The target is a DUF3343 domain-containing protein from a Clostridiaceae bacterium: MKISSNTSNDSDLQQLFVATFFTHYGAITFCKTLRDMGDPEARMIPAPRSLSVSCGSAVIFSISFNPDTMPNEDTEGVFRIIGDDDYVQIYEN

The starting design is a 72-residue minibinder: PPRKLTPRESIQALGRLMATLGEEEQYRAYAVAMRVLDAPEPLTADEIAELLAEEGGLSAEAVRRFREILAQ

The two are predicted to dock like this:
Amino acid sequence: MKISSNTSNDSDLQQLFVATFFTHYGAITFCKTLRDMGDPEARMIPAPRSLSVSCGSAVIFSISFNPDTMPNEDTEGVFRIIGDDDYVQIYEN
Amino acid sequence: PPRKLTPRESIQALGRLMATLGEEEQYRAYAVAMRVLDAPEPLTADEIAELLAEEGGLSAEAVRRFREILAQ
């Protein structure tokens, strides 16, 4: 029996993040890195309106964020999504 | 002969373009950006514009915007 159908709903709701960047280059290369790591949910989005950002491109993703290995030099901030347009900052460059 | 763009220049311009596009064209432009990042050698603006039009299927308007972004 495949396990994914029973547990994915709860995990998906609790593990969404948005990364913001100083540059579009940072956003695109971060997104590529996450997709290469096997996160099919990683995609480019407009930066959320409630976040004060240097660049209008952001990346939404679902794998657990590791602040020691995942930020690139252009990563401005990373936020966990806790609701509709509601964020908790978990990383600052 | 036309200047080769660095990977950083190319991807920054493509990212600025993507921010102006609807979802379908953004997805296609992203695929072109991945081709540019994986290219063995740097590309010219004309070569990237050709990828956007031919492989990406982006509109002439989107390709024109890409060139305008680079001209800034």
């Amino acid at each position: 029996m495949k396990i994914s159908s029973n547990t994915s709903n709860d995990s998906d709701l609790q593990q969404l993040f948005v990364a913001t960047f100083f540059t579009h280059y940072g956003a695109i290369t971060f997104c590529k890195t996450l997709r290469d790591m096997g996160d099919p949910e990683a995609r480019m989005i407009p930066a959320p309106r409630s976040l004060s950002v240097s660049c209008g491109s952001a990346v939404i993703f679902s794998i657990s964020f590791n602040p020691d290995t995942m930020p690139n030099e252009d990563t401005e901030g990373v936020f966990r999504i806790i609701g509709d347009d509601d964020y908790v900052q978990i990383y600052e460059n | 002969p036309p200047r080769k763009l660095t990977p950083r220049e190319s991807i920054q311009a493509l990212g600025r373009l993507m921010a102006t596009l609807g979802e379908e064209e953004q997805y296609r432009a992203y695929a072109v950006a991945m081709r540019v990042l994986d290219a063995p050698e740097p590309l010219t603006a004309d070569e990237i514009a050709e990828l956007l039009a031919e492989e990406g299927g982006l509109s002439a308007e989107a390709v024109r915007r890409f060139r305008e972004i680079l001209a800034q």

The site on the target centres on a helical face bearing His24, Tyr25, Ile28, Thr29, Cys31, Lys32 and Arg35. Strand residues Met44, Ile45, Pro46 and Ser57 extend it, and a loop supplies the acidic Glu73 and Asp74. The binder's first helix sits mainly against the target's His24 and Tyr25, while its second covers the region around the target's Lys32. All structures and outcomes here are computed, so each verdict reflects a predicted interface and no measurement of affinity.

## Gln12 to Asn

Gln12, on the binder's first helix, hydrogen-bonds to the backbone of the target's His24 and Tyr25 and rests against His24. What happens if it is shortened to Asn?

The substitution is predicted to be helpful, and this mutant becomes the running best. Asn12 keeps the backbone bonds and now leans on Tyr25. A shorter, less flexible amide may make the same bonds at a smaller cost in freedom of movement.

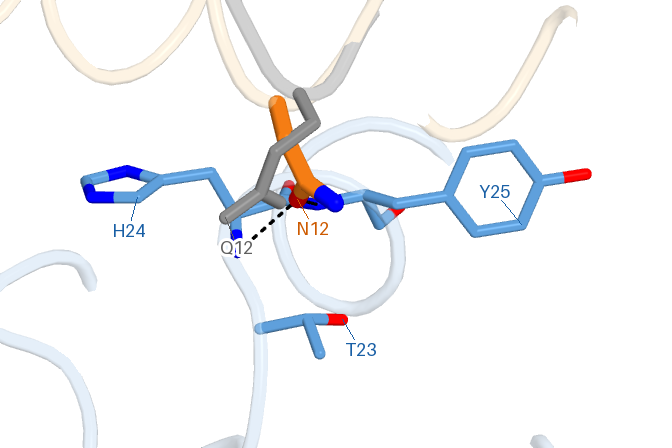
Gln12 to Asn beside the target's Thr23, His24 and Tyr25, with the old side chain gray, the new one orange and target residues blue. Here and below, any dashes link polar atoms that lie close in one sampled model; only those that persist from model to model count as bonds in the text.

## Ile11 to Gln, Arg16 to Glu

On the same helix, Ile11 touches the target's Tyr25 and Ile28, and Arg16 touches its His24. How does the binder fare with Gln and Glu in their respective places?

The pair is predicted to be harmful and is dropped. Glu16 still meets His24, while Gln11 keeps Tyr25 but loses Ile28. That lost hydrophobic contact is a plausible cause, though the charge reversal could also contribute.

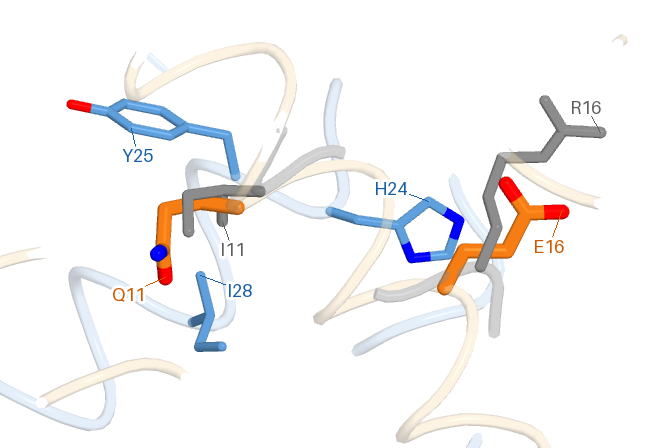
Ile11 to Gln and Arg16 to Glu, with the target's His24, Tyr25 and Ile28.

## Met34 to Phe

Met34, on the binder's second helix, contacts only the target's Lys32. What does the aromatic ring of Phe do here?

It is predicted to be very helpful and joins the running best. Phe34 lies against the target's Ile28, Cys31, Lys32, Arg35 and Met44, probably filling a space between helix and strand. Elsewhere, binder Ile11 gains the target's His24, and binder Gln26 and Tyr27 reach its Pro46. Binder Arg16 and Tyr30 let go of His24 and Arg35, respectively.

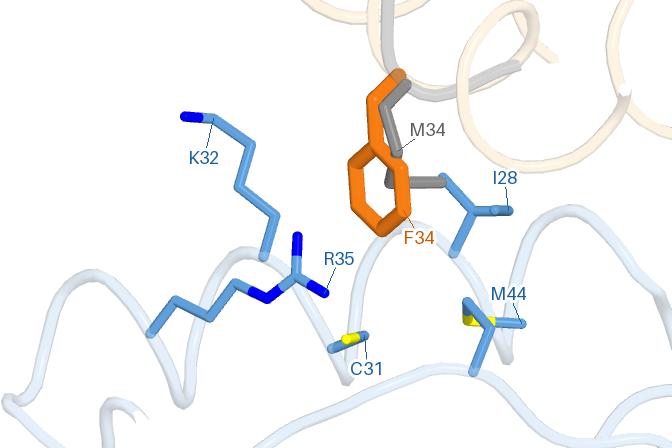
Met34 to Phe, with the old binder laid onto the new pose, among the target's Ile28, Cys31, Lys32, Arg35 and Met44.

## Leu37 to Glu

One turn along, binder Leu37 covers the target's Ile28, Thr29 and Lys32. With that lysine nearby, how does Glu compare?

This mutant is predicted to be very harmful, so Leu stays. The model cannot place the binder with confidence, which leaves no new contacts to interpret. A likely difficulty is the cost of stripping water from a carboxylate beside the nonpolar Ile28.

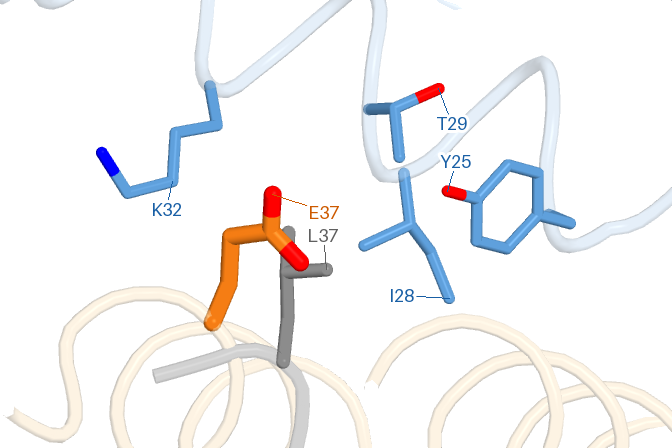
Leu37 to Glu near the target's Tyr25, Ile28, Thr29 and Lys32.

## Met18 to Ile, Ala33 to Ser

Met18 on the first helix grazes the target's Ser57, and Ala33 on the second touches its Ile28. What follows when they become Ile and Ser?

Together they are predicted to be helpful, and both are carried forward. Ile18 meets the target's His24, and Ser33 hydrogen-bonds to that histidine while keeping Ile28. Binder Tyr30 also gains His24, giving up its contact and hydrogen bond with Ser57, and binder Gln26 eases off the target's Pro46. A snugger setting for His24 may explain the gain, but neither substitution can be credited alone.

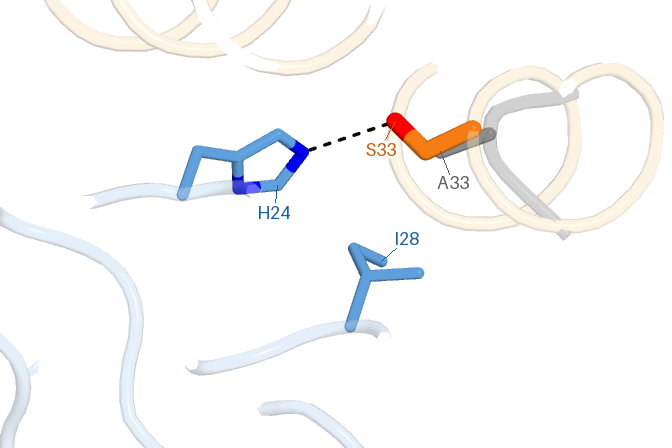
Ala33 to Ser beside the target's His24 and Ile28.

## Arg8 to Asn

Early in the first helix, Arg8 lies against the target's Tyr25 and forms salt bridges with its Glu73 and Asp74. What is the effect of a neutral Asn?

It is predicted to be harmless but brings no gain, so the running best keeps Arg. Asn8 loses the salt bridges and retains Tyr25. Perhaps water competes well enough for these charges that pairing them adds little.

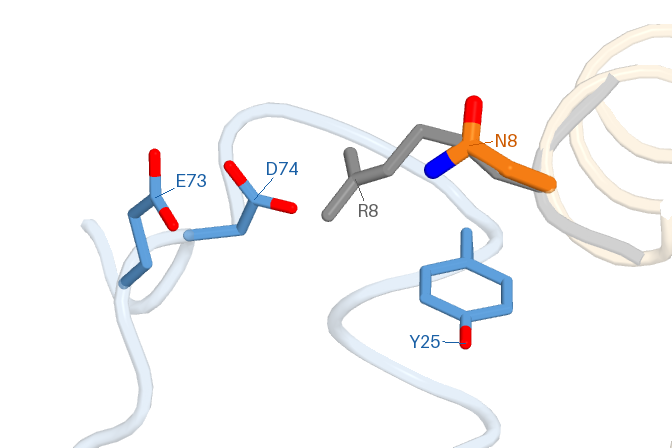
Arg8 to Asn with the target's Tyr25, Glu73 and Asp74.

## Arg8 to Asn, Glu23 to Val

Binder Glu23, on the second helix, touches the target's Pro46. What if it becomes Val while Asn again replaces the salt-bridging Arg8?

The combination is predicted to be harmless, leaving the running best unchanged. Asn8 again holds only the target's Tyr25, and Val23 just brushes Pro46. Close contact from position 23 seems dispensable.

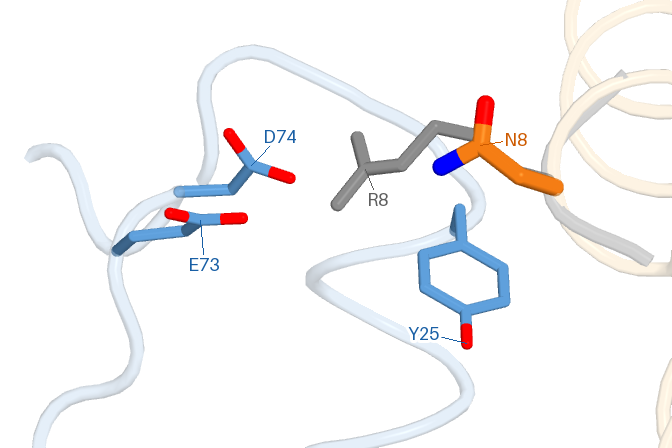
Arg8 to Asn in the double mutant, near the target's Tyr25, Glu73 and Asp74.

## Ile11 to Leu

Binder Ile11 sits among the target's His24, Tyr25 and Ile28. Does the site distinguish it from its isomer, Leu?

Hardly: the substitution is predicted to be harmless, and Ile stays. Leu11 reaches the same residues, although binder Asn12 loses its bond to the His24 backbone. Hydrophobic bulk may matter more here than the position of the branch.

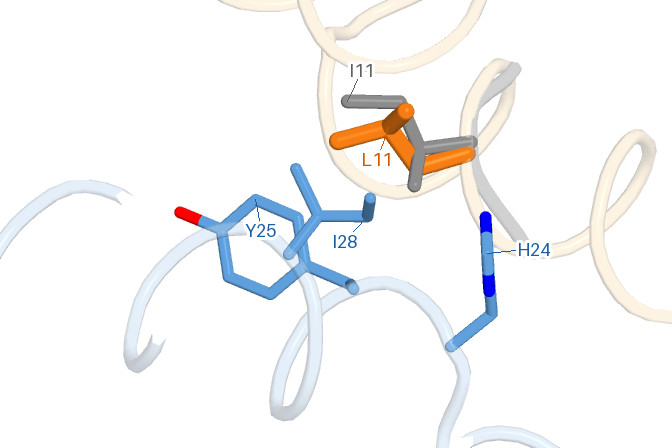
Ile11 to Leu against the target's His24, Tyr25 and Ile28.

## Ile48 to Val

Ile48, on the binder's third helix, has no lasting contact with the target. What comes of trimming it to Val?

The trim is predicted to be harmless and is not kept. Val48 also stays clear of the target, and the fold presumably absorbs the loss of one carbon.

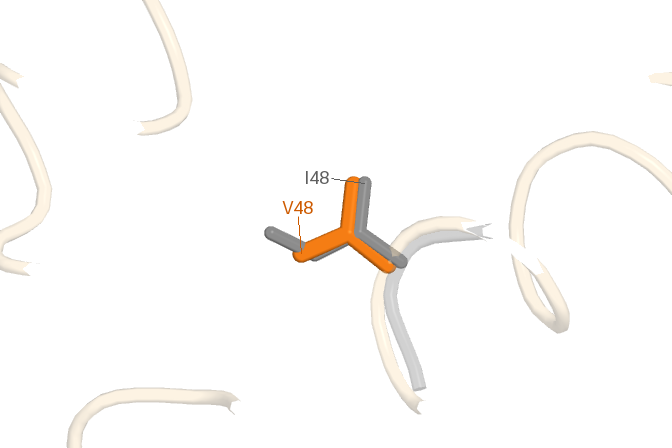
Ile48 to Val, with no target residue close enough to be drawn.

## Ser33 to Leu

Binder Ser33 hydrogen-bonds to the target's His24 and touches its Ile28. How does a larger, nonpolar Leu suit this spot?

Leu is predicted to be very harmful, and Ser remains. Leu33 touches Ile28 but cannot make the hydrogen bond. Binder Ile11 loses His24, binder Arg8 trades its salt bridges for a hydrogen bond to the target's Tyr25, and binder Tyr30 bonds to the target's Ser57. Such scattered changes suggest that the extra bulk shifts the binder.

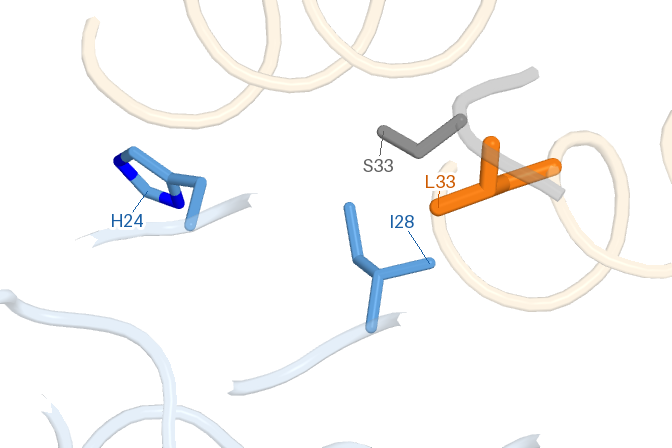
Ser33 to Leu next to the target's His24 and Ile28.

## Arg8 to Val

Back at binder Arg8, with its contacts to the target's Tyr25, Glu73 and Asp74, what does a small hydrophobic Val do?

This too is predicted to be harmless, and the running best stands. Val8 touches Tyr25 without any salt bridge, supporting the idea that charge contributes little here.

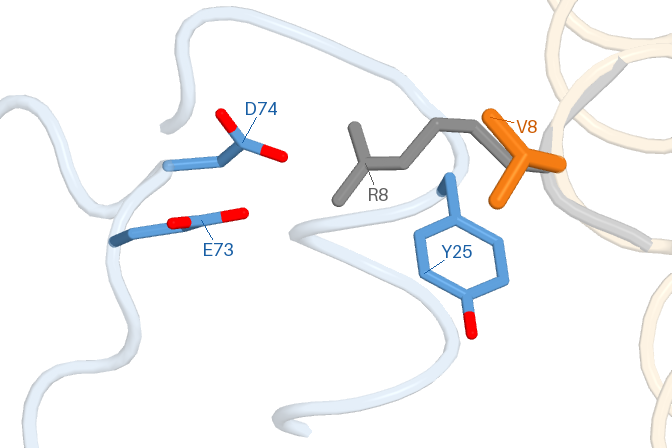
Arg8 to Val with the target's Tyr25, Glu73 and Asp74.

## Phe34 to His, Leu37 to Tyr

Binder Phe34 spans the target's Ile28, Cys31, Lys32, Arg35 and Met44, while Leu37 covers its Ile28, Thr29 and Lys32. What if the more polar rings of His and Tyr replace them?

The double mutant is predicted to be very harmful and is discarded. Tyr37 keeps the leucine's partners, adds the target's Tyr25 and hydrogen-bonds to Thr29, but His34 retains only Ile28. Binder Ile11 and Ser33 lose Ile28, and Ile18 loses the target's His24, although Gln26 and Tyr30 gain its Pro46 and Ser57. Poorer filling at position 34 is a likely cause, but crowding by Tyr37 cannot be excluded.

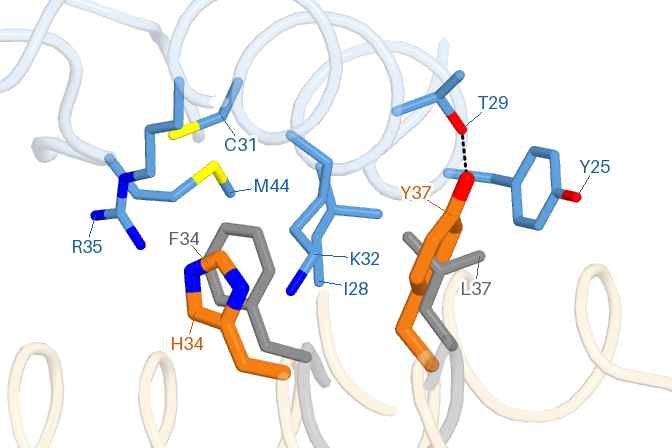
Phe34 to His and Leu37 to Tyr, with the target's Tyr25, Ile28, Thr29, Cys31, Lys32, Arg35 and Met44.

## Leu37 to Val

Suppose binder Leu37, lying over the target's Ile28, Thr29 and Lys32, shrinks to Val. What then?

The smaller residue is predicted to be harmless, though it does not displace Leu. Val37 touches only Ile28. Set beside the Glu mutant, this suggests that nonpolar character counts for more here than reach.

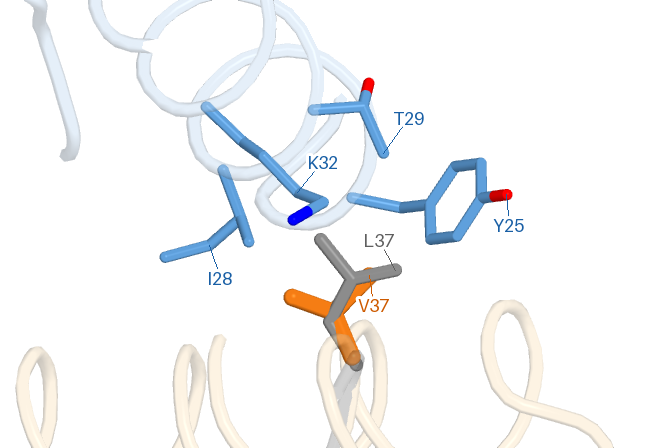
Leu37 to Val near the target's Tyr25, Ile28, Thr29 and Lys32.

## Arg8 to Lys

Binder Arg8 pairs with the target's Glu73 and Asp74 while resting on its Tyr25. How does Lys, with the same charge, compare?

Lys is predicted to be harmless, and Arg is retained. Despite its charge, Lys8 keeps only the Tyr25 contact, the feature shared by every residue tried here.

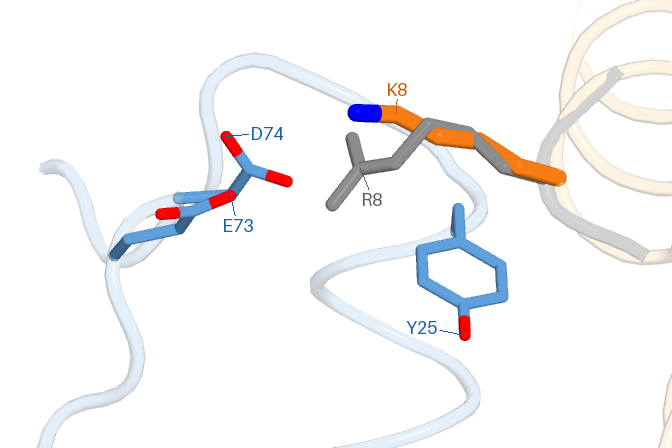
Arg8 to Lys with the target's Tyr25, Glu73 and Asp74.

## Phe34 to Val

Binder Phe34 reaches from the target's helix, around Ile28 and Lys32, across to its Met44. Can Val, also hydrophobic, do that job?

The substitution is predicted to be very harmful, so Phe stays. Val34 makes no persistent contact with the target, and binder Tyr30 loses a hydrogen bond to the backbone of the target's Ile45. This position apparently needs size and shape as well as hydrophobicity.

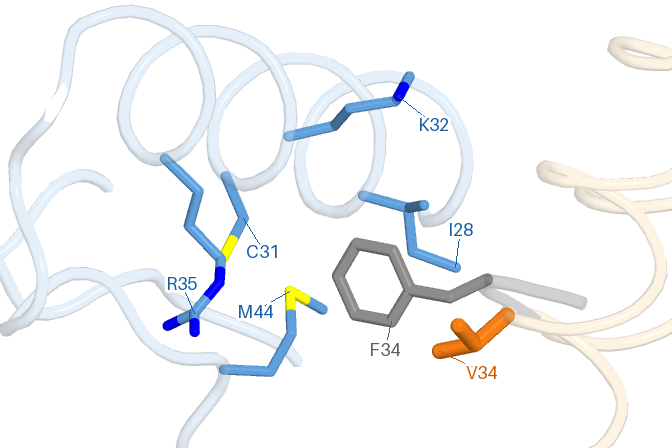
Phe34 to Val among the target's Ile28, Cys31, Lys32, Arg35 and Met44.

## Gln26 to Thr

Gln26, on the binder's second helix, only skims the target's Pro46. What difference does Thr make?

Very little: it is predicted to be harmless and is not adopted. Thr26 has no regular partner on the target, but there is probably little to lose at this edge of the interface.

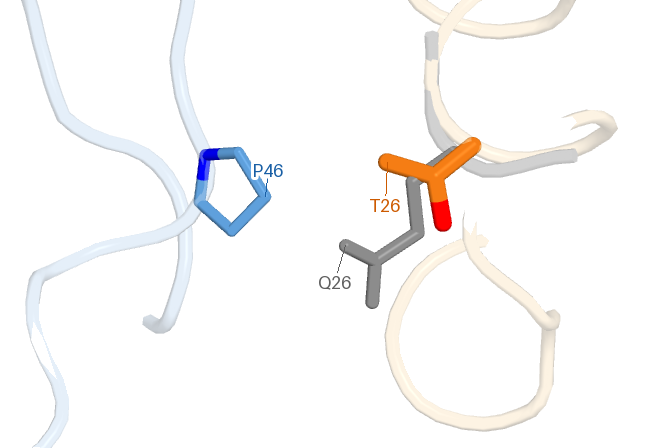
Gln26 to Thr near the target's Pro46.

## Gly15 to Thr

Gly15, in the binder's first helix, makes glancing contact with the target's His24. What happens when Thr puts a side chain there?

The addition is predicted to be very harmful, and Gly is kept. Thr15 presses on His24, but binder Ile11 loses that residue and Asn12 loses its backbone bonds to the target's His24 and Tyr25. Binder Asp38 settles against the target's Lys32 and comes near the like charge of its Asp36. Glycine seems to allow a close approach that Thr obstructs.

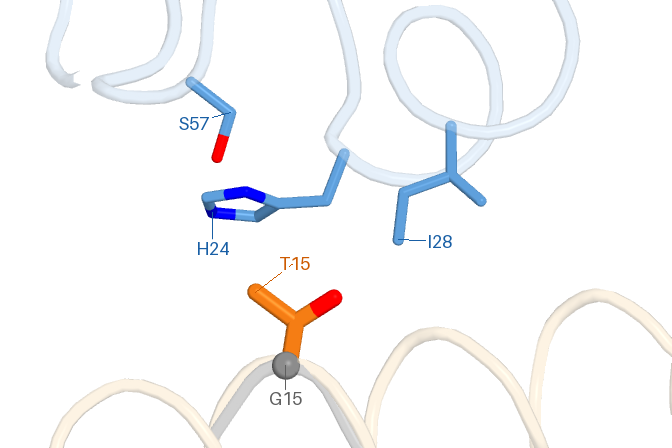
Gly15 to Thr, with the old binder laid onto the new pose, beside the target's His24, Ile28 and Ser57.

## Asn12 to Ile, Tyr30 to Asn

Binder Asn12 bonds to the backbone of the target's His24 and Tyr25. Binder Tyr30 touches the target's His24, Met44 and Ile45 and bonds to the Ile45 backbone. What results from Ile at 12 and Asn at 30?

This pair is predicted to be very harmful, and neither is kept. Ile12 has no stable contact, and Asn30 touches only Met44. Binder Arg8 also loses its salt bridges, and Leu37 leaves the target's Ile28. Losing backbone anchors from both helices probably matters, though their shares cannot be separated.

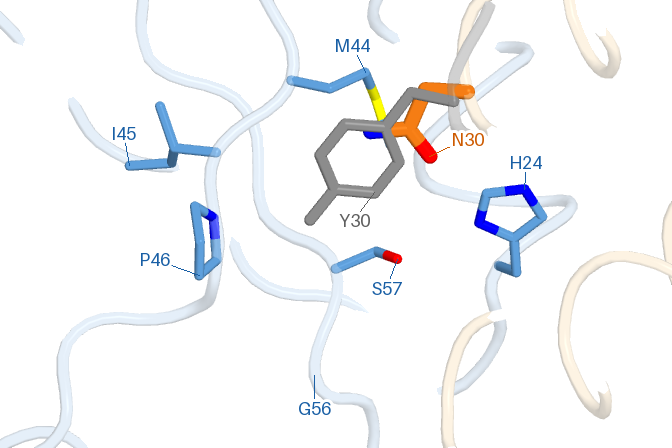
Tyr30 to Asn with the target's His24, Met44, Ile45, Pro46, Gly56 and Ser57.

## Pro7 to Lys

Pro7, near the start of the binder's first helix, lightly touches the target's Tyr25. Does a flexible, charged Lys alter things?

The mutant is predicted to be harmless, and Pro stays. Lys7 touches Tyr25 just as lightly, suggesting a peripheral position.

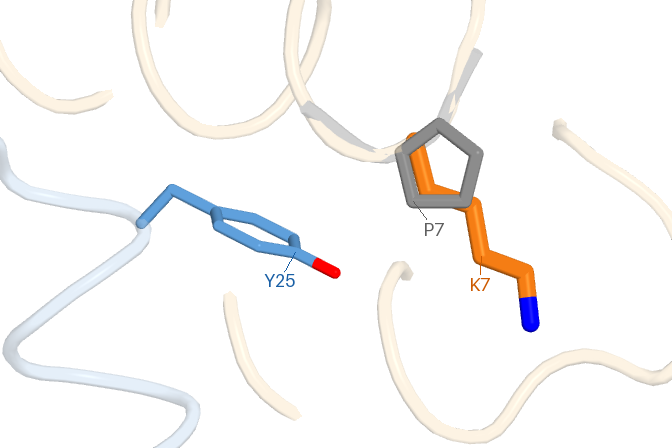
Pro7 to Lys beside the target's Tyr25.

## What the target asks of a binder

The overall best combines Gln12 to Asn, Met18 to Ile, Ala33 to Ser and Met34 to Phe: PPRKLTPRESINALGRLIATLGEEEQYRAYAVSFRVLDAPEPLTADEIAELLAEEGGLSAEAVRRFREILAQ

Its interface is modelled with confidence and is predicted to be far better than that of the starting design.

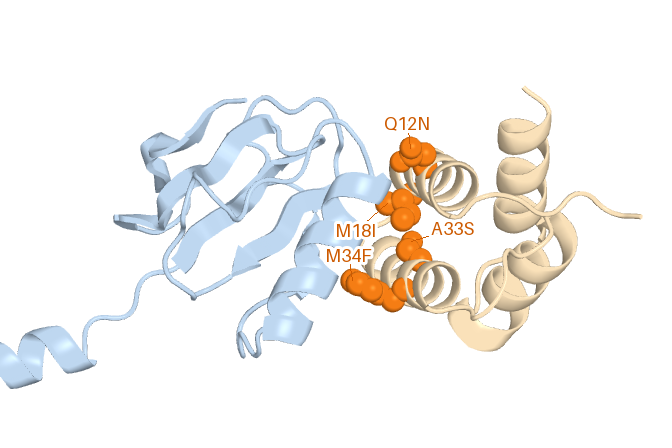
The final complex, with the target pale blue, the binder pale orange and side chains that differ from the start as orange spheres.

The predictions favor, most clearly, a large nonpolar ring at binder position 34, bridging the target's helix and its Met44. They also favor aliphatic residues beside the target's Ile28: Ile or Leu at 11, and Leu or Val at 37.

Around the target's His24, they favor a close fit, with Gly at binder position 15 and the short amide of Asn12 bonding to the target's backbone. Binder Ile18, a small hydrogen-bonding Ser33 and Tyr30, which reaches the backbone of the target's Ile45, complete the arrangement, though their support comes largely from paired substitutions.

Binder positions 7, 8, 23, 26 and 48 tolerate the substitutions tried, even when salt bridges disappear. The changes to avoid, according to the predictions, are added bulk at 15 or 33, a negative charge at 37, and a small or, less certainly, polar side chain at 34.